Tuning an antibody against a DUF4258 domain-containing protein

The starting design was an antibody Fv with loops from both chains gathered around a helix and neighbouring stretches of its target, a DUF4258 domain-containing protein. Every structure and outcome here came from computational prediction, and none was confirmed by experiment.

Target: MVIMSIILKITKHADDKRRLEGISINQIKTAIKRGSIIKQTDGYLAHYSYIKVAYKKIGKGVYKIKTVFVD

Starting design: VH: QVQLQQSGPELVRPGASVKISCKASGYTFTEYAMNWVKQRPGQGLEWIGWIWPSDGKTKYNEKFKGKATLTVDKSSSTAFMQLSSLTSEDSAVYFCATMRNTKLNYWGQGTTVTVSS VL: DIVMTQAAFSNPVTLGTSASISCRSSKSLLDSNGYNRLYWYLQRPGQSPQLLIYRNSNRASGVPDRFSGSGSGTDFALRISRVEAEDVGVYYCGQVVDETYTFGTGTKLELK

Structure prediction before any mutation:
């Protein structure tokens, strides 16, 4: 699996939230790489399987994770 | 195919400590939290805490702070729980579990700890 | 702390009929997204618990569609249509609103 080429910068809030939801770092990377992407006012929303990831692109292959939640 | 195999039953004396293990297979151990749950005879389930093997971060139920200590060994894909200063209230079955992930929601077979005076 | 309340026993049920198991929480389980963070587990005799329902309305993988969750906020129920012998056991509700897990005391489902 080539998902390791993505660098995530995860805020403390997003890290706490993803742990609360039981979401792995690899699931977040997969959502960004393979999910349905919707542009938002201040970034993007990736949807893959049962999870959603709100993020910004802050560099080539570098993503700031704003929050994570489940459907 | 996912399996959480726990160590065998423990008979211990009051005041001692015990360390029980939970060996994971069939998934990437470092990707998901491992939880521990207590069940006293004829009583319900009580969450003890979780540990994320990737970075060792833990969270404990306030009732178990100072009683339970959660650790992992990533090289053997094994989670551990140590219970200290044992009393009869600690006699229970203890489960390890990957509780909240819908694709990875497995429980170990349980480890019986008996504290006898 | 959030207290989860369940009756110790359900009404005994005839095979093939429906059963309902209630769970009440001392505080609302709605999260900021409007989802109820309530879980249902079954522990069959001599076995480990098994997740049936997550976030009140979603069946875990491999769980038959005869299991369903209902309710919101503080009052919840697990409905089991067409009860089978393998459904005998203790049903626990659980919650995780504030990063701490709390379980109900369990409700034993019995056959007539």
């Amino acid at each position: 699996m080539v998902i390791m080429s993505i660098i995530l910068k995860i805020t403390k809030h997003a890290d706490d939230k993803r742990r609360l939801e039981g979401i792995s770092i690899n699931q977040i990377k997969t959502a960004i790489k393979r999910g349905s992407i919707i542009k938002q006012t201040d970034g993007y929303l990736a949807h893959y399987s049962y999870i959603k990831v709100a993020y910004k692109k802050i560099g080539k292959g570098v993503y700031k994770i704003k929050t994570v939640f489940v459907d | 195919q996912v399996q959480l195999q726990q160590s065998g039953p423990e008979l211990v004396r009051p005041g001692a400590s015990v360390k029980i293990s939970c060996k994971a297979s069939g998934y990437t151990f470092t990707e998901y939290a491992m939880n521990w749950v207590k069940q006293r005879p004829g009583q319900g389930l009580e969450w003890i805490g979780w540990i994320w093997p990737s970075d060792g971060k833990t969270k404990y139920n306030e009732k178990f702070k100072g009683k339970a200590t959660l650790t992992v060994d990533k090289s053997s894909s094994t989670a551990f729980m140590q219970l200290s200063s044992l009393t009869s209230e600690d006699s229970a079955v203890y489960f390890c579990a990957t509780m909240r992930n819908t694709k990875l929601n497995y429980w170990g077979q349980g480890t019986t700890v008996t504290v006898s005076s | 702390d959030i207290v989860m309340t369940q009756a110790a026993f359900s009404n005994p049920v005839t095979l093939g009929t429906s059963a309902s198991i209630s769970c009440r929480s001392s505080k609302s389980l709605l999260d900021s997204n409007g989802y109820n963070r309530l879980y249902w587990y079954l522990q069959r005799p001599g076995q480990s618990p098994q997740l049936l329902i997550y976030r009140n309305s979603n069946r875990a993988s491999g769980v038959p569609d005869r299991f369903s969750g209902s309710g919101s906020g503080t009052d919840f129920a697990l409905r089991i249509s067409r009860v089978e012998a393998e459904d005998v056991g203790v049903y626990y509700c659980g919650q995780v609103v504030d990063e701490t897990y709390t379980f109900g005391t369990g409700t034993k489902l019995e056959l007539k």

With each chain numbered sequentially, heavy-chain W50, W52 and D55 surrounded target R19. Light-chain R37 formed a salt bridge with target E21, while light-chain Y35 and R55 lay against target D71 and V70, respectively.

The first variant combined heavy-chain N101K and K103Y with light-chain N33Q and R55W. N101 had hydrogen-bonded to target Q27 and Y50, K103 was free, N33 grazed target K17 and F69, and R55 met target V70 and D71. Edited this way, the antibody was predicted to bind about as strongly. K101 and W55 kept packing contacts but lost hydrogen bonds, while Q33 settled against target F69, so gains and losses may have cancelled.

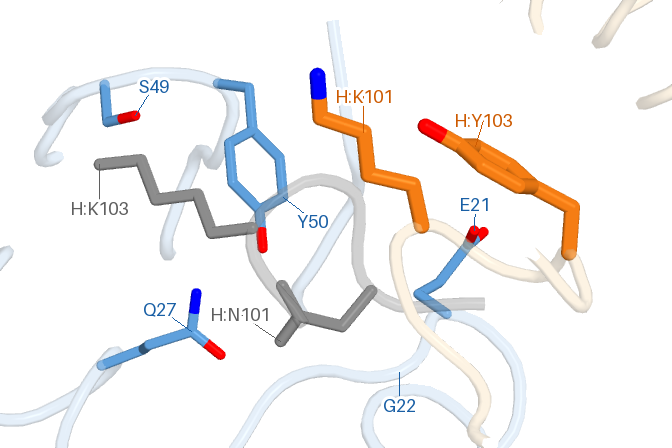
Heavy-chain N101K and K103Y, with old side chains gray, new ones orange, and target residues including Q27 and Y50 blue. These views use one predicted model apiece and draw its polar contacts as dashes; the discussion ignores those that don't recur across predictions.

Next came heavy-chain T58A, N101T and K103E with light-chain D31S. Besides N101, only D31 lay at the interface, near the like-charged target E21. Introducing these changes left predicted binding intact. Removing that repulsion perhaps offset the hydrogen bonds lost at position 101. The starting design remained the parent, the best design so far.

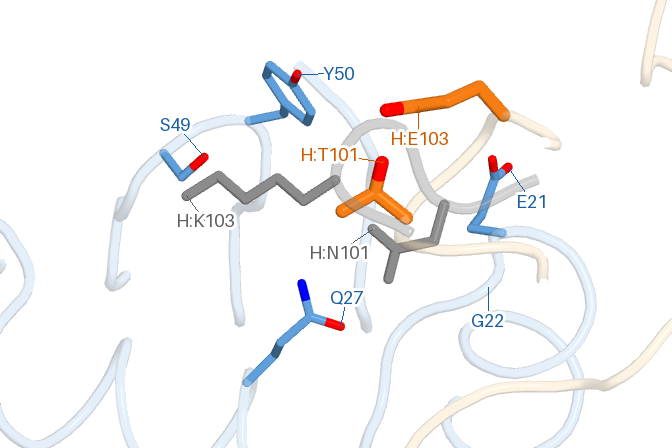
Heavy-chain N101T and K103E with target Q27 and Y50.

Heavy-chain K57S was paired with light-chain V96N. K57 had bridged to target D16 and leaned on R19, while V96 brushed target L20. The pair left the antibody a weaker predicted binder. It could not be placed reliably on the target, so contacts offered no explanation.

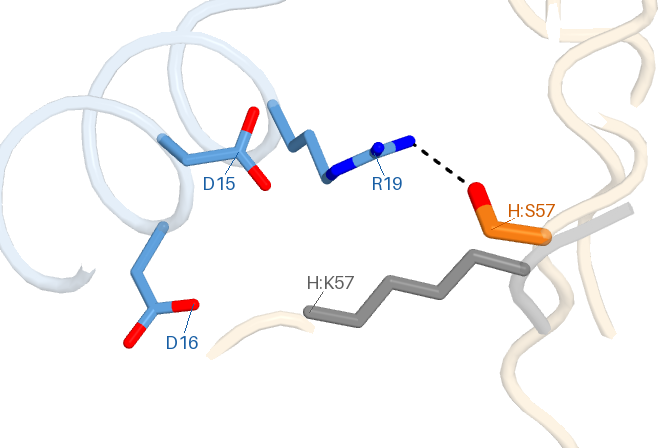
Heavy-chain K57S with target D15, D16 and R19.

Light-chain V96N returned alongside light-chain V97Y and E99T and heavy-chain T102S. V97 and T102 had no lasting contacts, and E99 touched target L20 near the acidic D16. With these changes, predicted binding improved, giving a new parent. S102 hydrogen-bonded to target E21, including backbone to backbone, N96 rested on target L20, and the repulsion from E99 disappeared. Any of these could have helped.

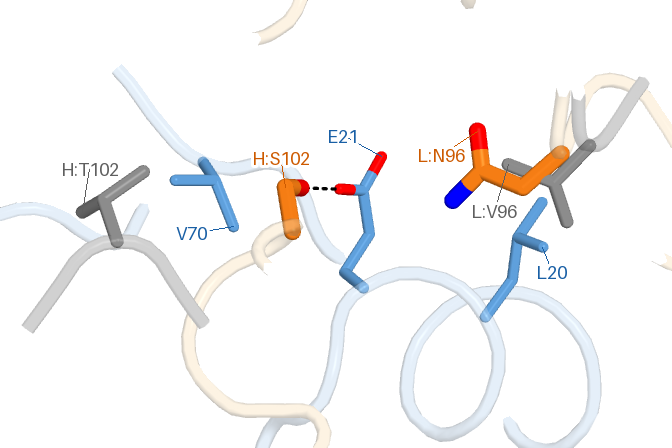
Heavy-chain T102S and light-chain V96N with target L20, E21 and V70, the old binder overlaid on the new pose.

Heavy-chain N105D and light-chain N33R followed. N105 made no steady contact, and N33 only skimmed target K17 and F69. The variant showed better predicted binding and became the parent. R33 lay on target F69 and bridged to D71, though it also approached the positive target K52. D105 stayed out of contact, but an indirect contribution could not be excluded.

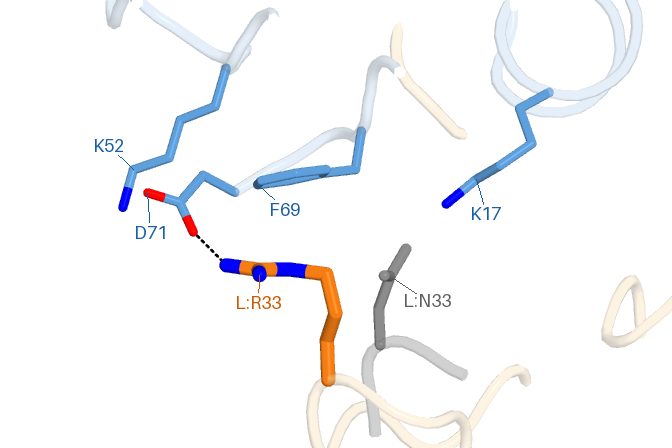
Light-chain N33R with target K52, F69 and D71.

Light-chain R37S, on its own, replaced the arginine paired with target E21. So edited, the antibody was predicted to bind far less strongly. Serine made no contact, and heavy-chain Y32 also lost its hold on target S24 and Q27. The salt bridge probably helped seat both chains.

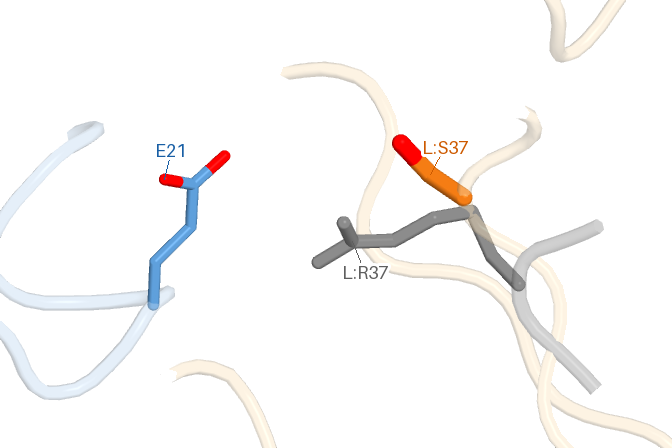
Light-chain R37S with target E21.

Light-chain R55F replaced another arginine, this one resting on target V70. Introducing it raised predicted binding, and it was carried forward. Phenylalanine covered the same valine, while elsewhere heavy-chain K57 regained its bridge to target D16 and heavy-chain N101 lost a backbone bond. A nonpolar ring likely suited valine better than a charged group did.

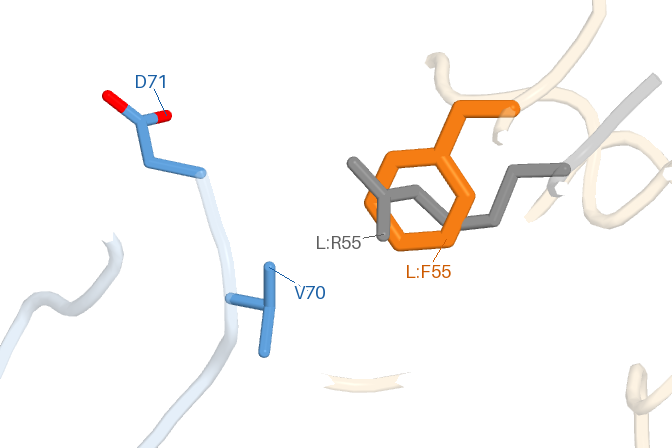
Light-chain R55F with target V70 and D71.

Light-chain Y35F and F55A removed the hydroxyl from a tyrosine hydrogen-bonded to target D71 and the ring lying on target V70. Together they left a weaker predicted binder. Neither new residue kept a steady contact, and either loss could have been responsible.

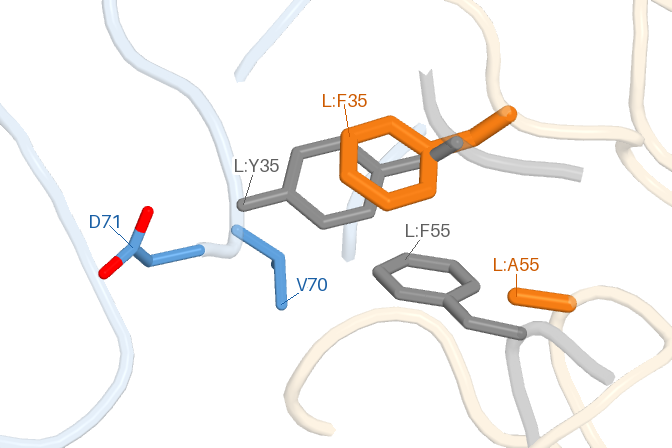
Light-chain Y35F and F55A with target V70 and D71.

Heavy-chain Y32K came with light-chain F55V. Y32 had spread across target G22, S24 and Q27, hydrogen-bonding to Q27, while F55 covered target V70. With both changes, predicted binding weakened sharply. No dependable pose emerged, so blaming the loss of the aromatic rings remained a guess.

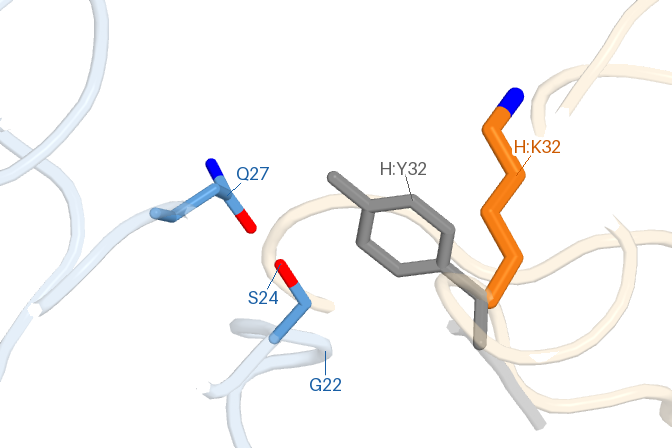
Heavy-chain Y32K with target G22, S24 and Q27, the variant overlaid on the earlier pose.

Light-chain Y35R then exchanged the tyrosine on target D71 for arginine. The variant showed essentially unchanged predicted binding and was not kept. R35 bridged to target E21 and bonded to the backbone of target V70, while light-chain R33 lost its own bond to that backbone. One polar network apparently substituted for another.

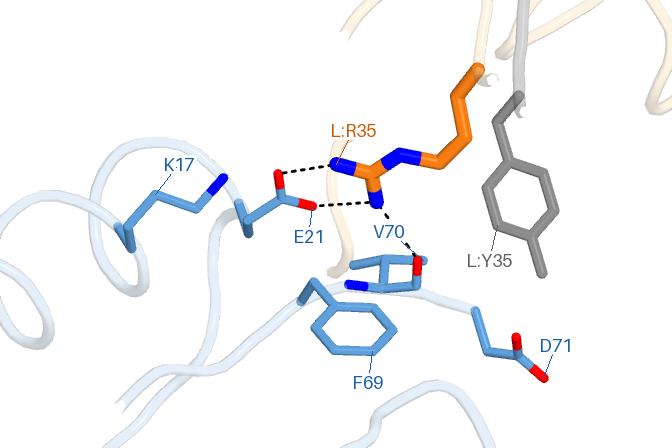
Light-chain Y35R with target E21, V70 and D71.

Light-chain R33N, a reversion, was combined with light-chain T100P. R33 had touched target F69 and the V70 backbone, whereas T100 had no steady partner. Edited this way, the antibody was predicted to bind more strongly, and it became the parent. N33 still met target F69. P100 made no contact, but neighbouring light-chain Y101 now pressed on target L20 and bonded to its backbone, and heavy-chain N101 recovered its backbone bond to target E21. Proline may have shaped the loop favorably, although its effect was not isolated.

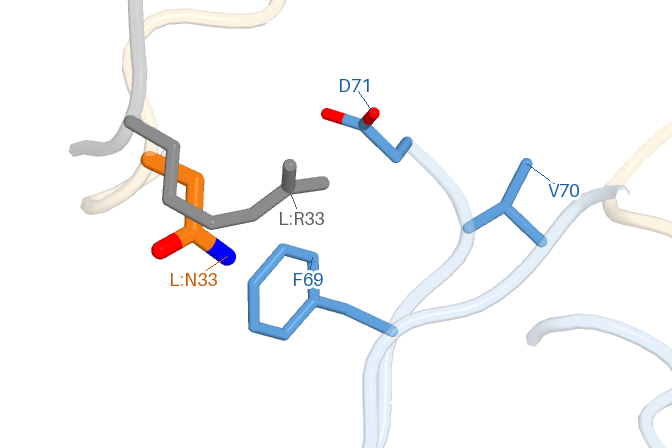
Light-chain R33N with target F69, V70 and D71.

Another variant carried light-chain N33G, R37I, N96P and Y97Q. N33 had met target F69, R37 held target E21, and the other two brushed target L20. Introducing the set lowered predicted binding greatly and left the pose uncertain. Losing R37 was a plausible cause, given R37S, but the new glycine and proline might also have disturbed their loops.

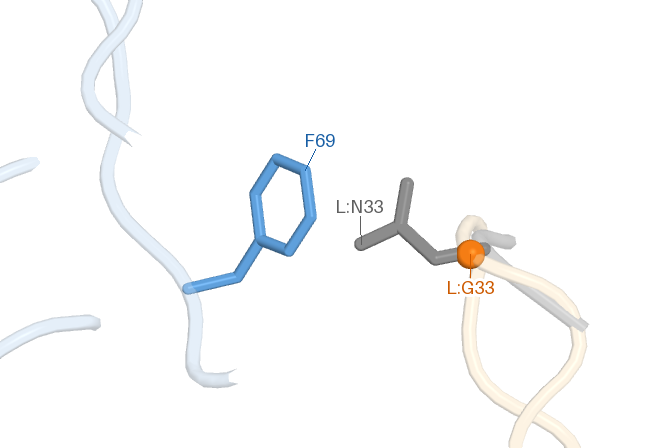
Light-chain N33G with target F69, the variant overlaid on the earlier pose.

Heavy-chain Y32A removed the ring spanning target G22, S24 and Q27, and light-chain T99V altered a residue grazing target L20. The pair left a weaker predicted binder. A32 made no steady contact, and the closer fit of V99 against L20 apparently could not compensate.

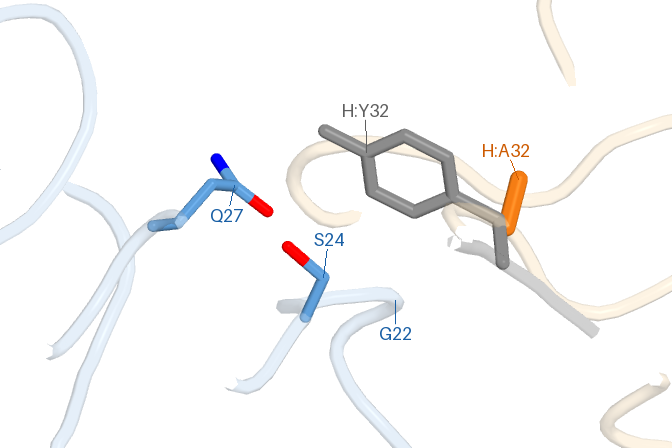
Heavy-chain Y32A with target G22, S24 and Q27.

Light-chain Y97D changed a residue that scarcely reached target L20. With it, predicted binding weakened. Aspartate touched just as lightly, but heavy-chain N101 and S102 each lost a hydrogen bond to target E21, and light-chain N33 left target F69. The effect seemed indirect, perhaps from lost bulk or added negative charge.

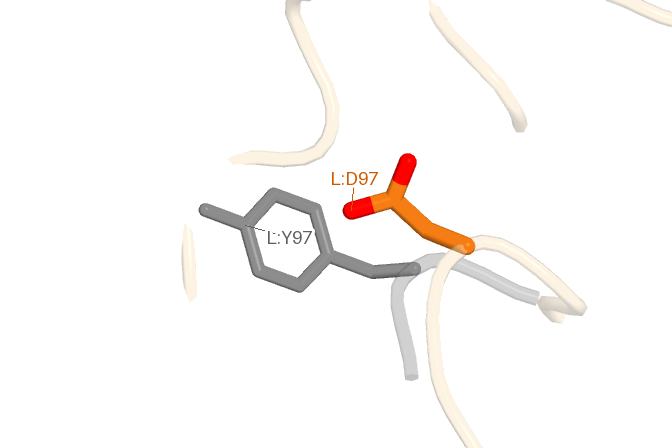
Light-chain Y97D, with no target residue close enough to draw.

Heavy-chain K57T replaced a lysine lying against the similarly charged target R19. The variant showed about the same predicted binding, and the parent stayed. Threonine kept the contact without the repulsion, suggesting that charge here mattered little on balance.

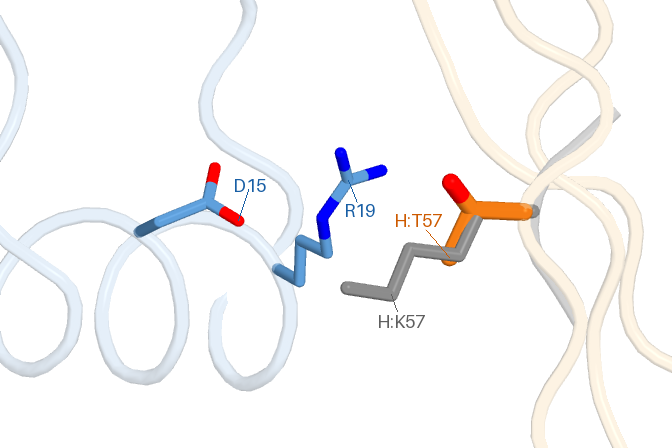
Heavy-chain K57T with target D15 and R19.

Heavy-chain Y32L, K57Y and S102T were combined with light-chain Y35K. The old residues' partners included target Q27, R19, E21 and D71, respectively. So edited, the antibody was predicted to bind less strongly. Y57 stayed on target R19, but L32 only grazed target G22, T102 bonded to target E21 through its backbone alone, and K35 touched target D71 without a hydrogen bond. These losses probably added up.

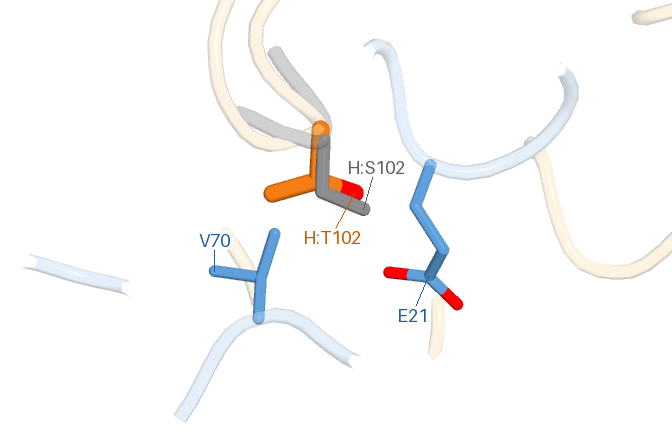
Heavy-chain S102T with target E21 and V70.

The best design overall was therefore the parent produced by light-chain R33N and T100P. It differed from the start by heavy-chain T102S and N105D and light-chain R55F, V96N, V97Y, E99T and T100P. Its interface was modelled with confidence, and its predicted binding was far better than the starting design's.

Final design: VH: QVQLQQSGPELVRPGASVKISCKASGYTFTEYAMNWVKQRPGQGLEWIGWIWPSDGKTKYNEKFKGKATLTVDKSSSTAFMQLSSLTSEDSAVYFCATMRNSKLDYWGQGTTVTVSS VL: DIVMTQAAFSNPVTLGTSASISCRSSKSLLDSNGYNRLYWYLQRPGQSPQLLIYFNSNRASGVPDRFSGSGSGTDFALRISRVEAEDVGVYYCGQNYDTPYTFGTGTKLELK

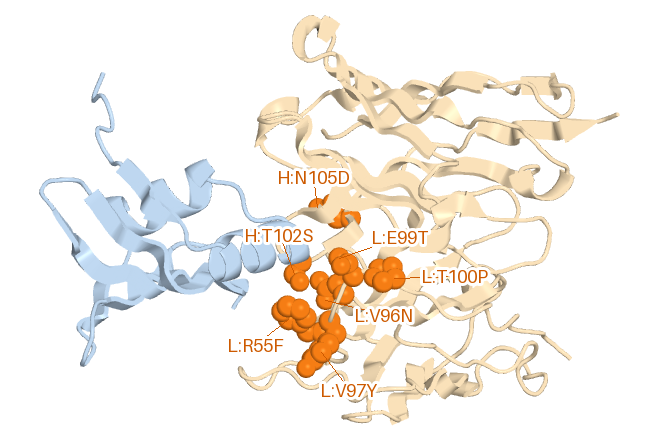
The final complex, with the target pale blue, the binder pale orange and side chains that differ from the start as orange spheres.

The predictions favored a binder that gripped the target from R19 to G22. Target E21 wanted the positive charge of light-chain R37, the clearest single requirement, along with hydrogen bonds from small polar residues at heavy-chain 101 and 102, though 101 tolerated substitution. Heavy-chain W50, W52 and D55 gave target R19 aromatic and acidic partners, and light-chain Y101 covered target L20, although none of these was varied.

Around that centre, they favored phenylalanine at light-chain 55 for target V70, tyrosine at heavy-chain 32 for target S24 and Q27, and tyrosine or arginine as a hydrogen-bond donor at light-chain 35. The changes to avoid were removing light-chain R37, putting aspartate at light-chain 97 and, judging from combined changes, trading the rings at heavy-chain 32 or light-chain 55 for nonaromatic side chains.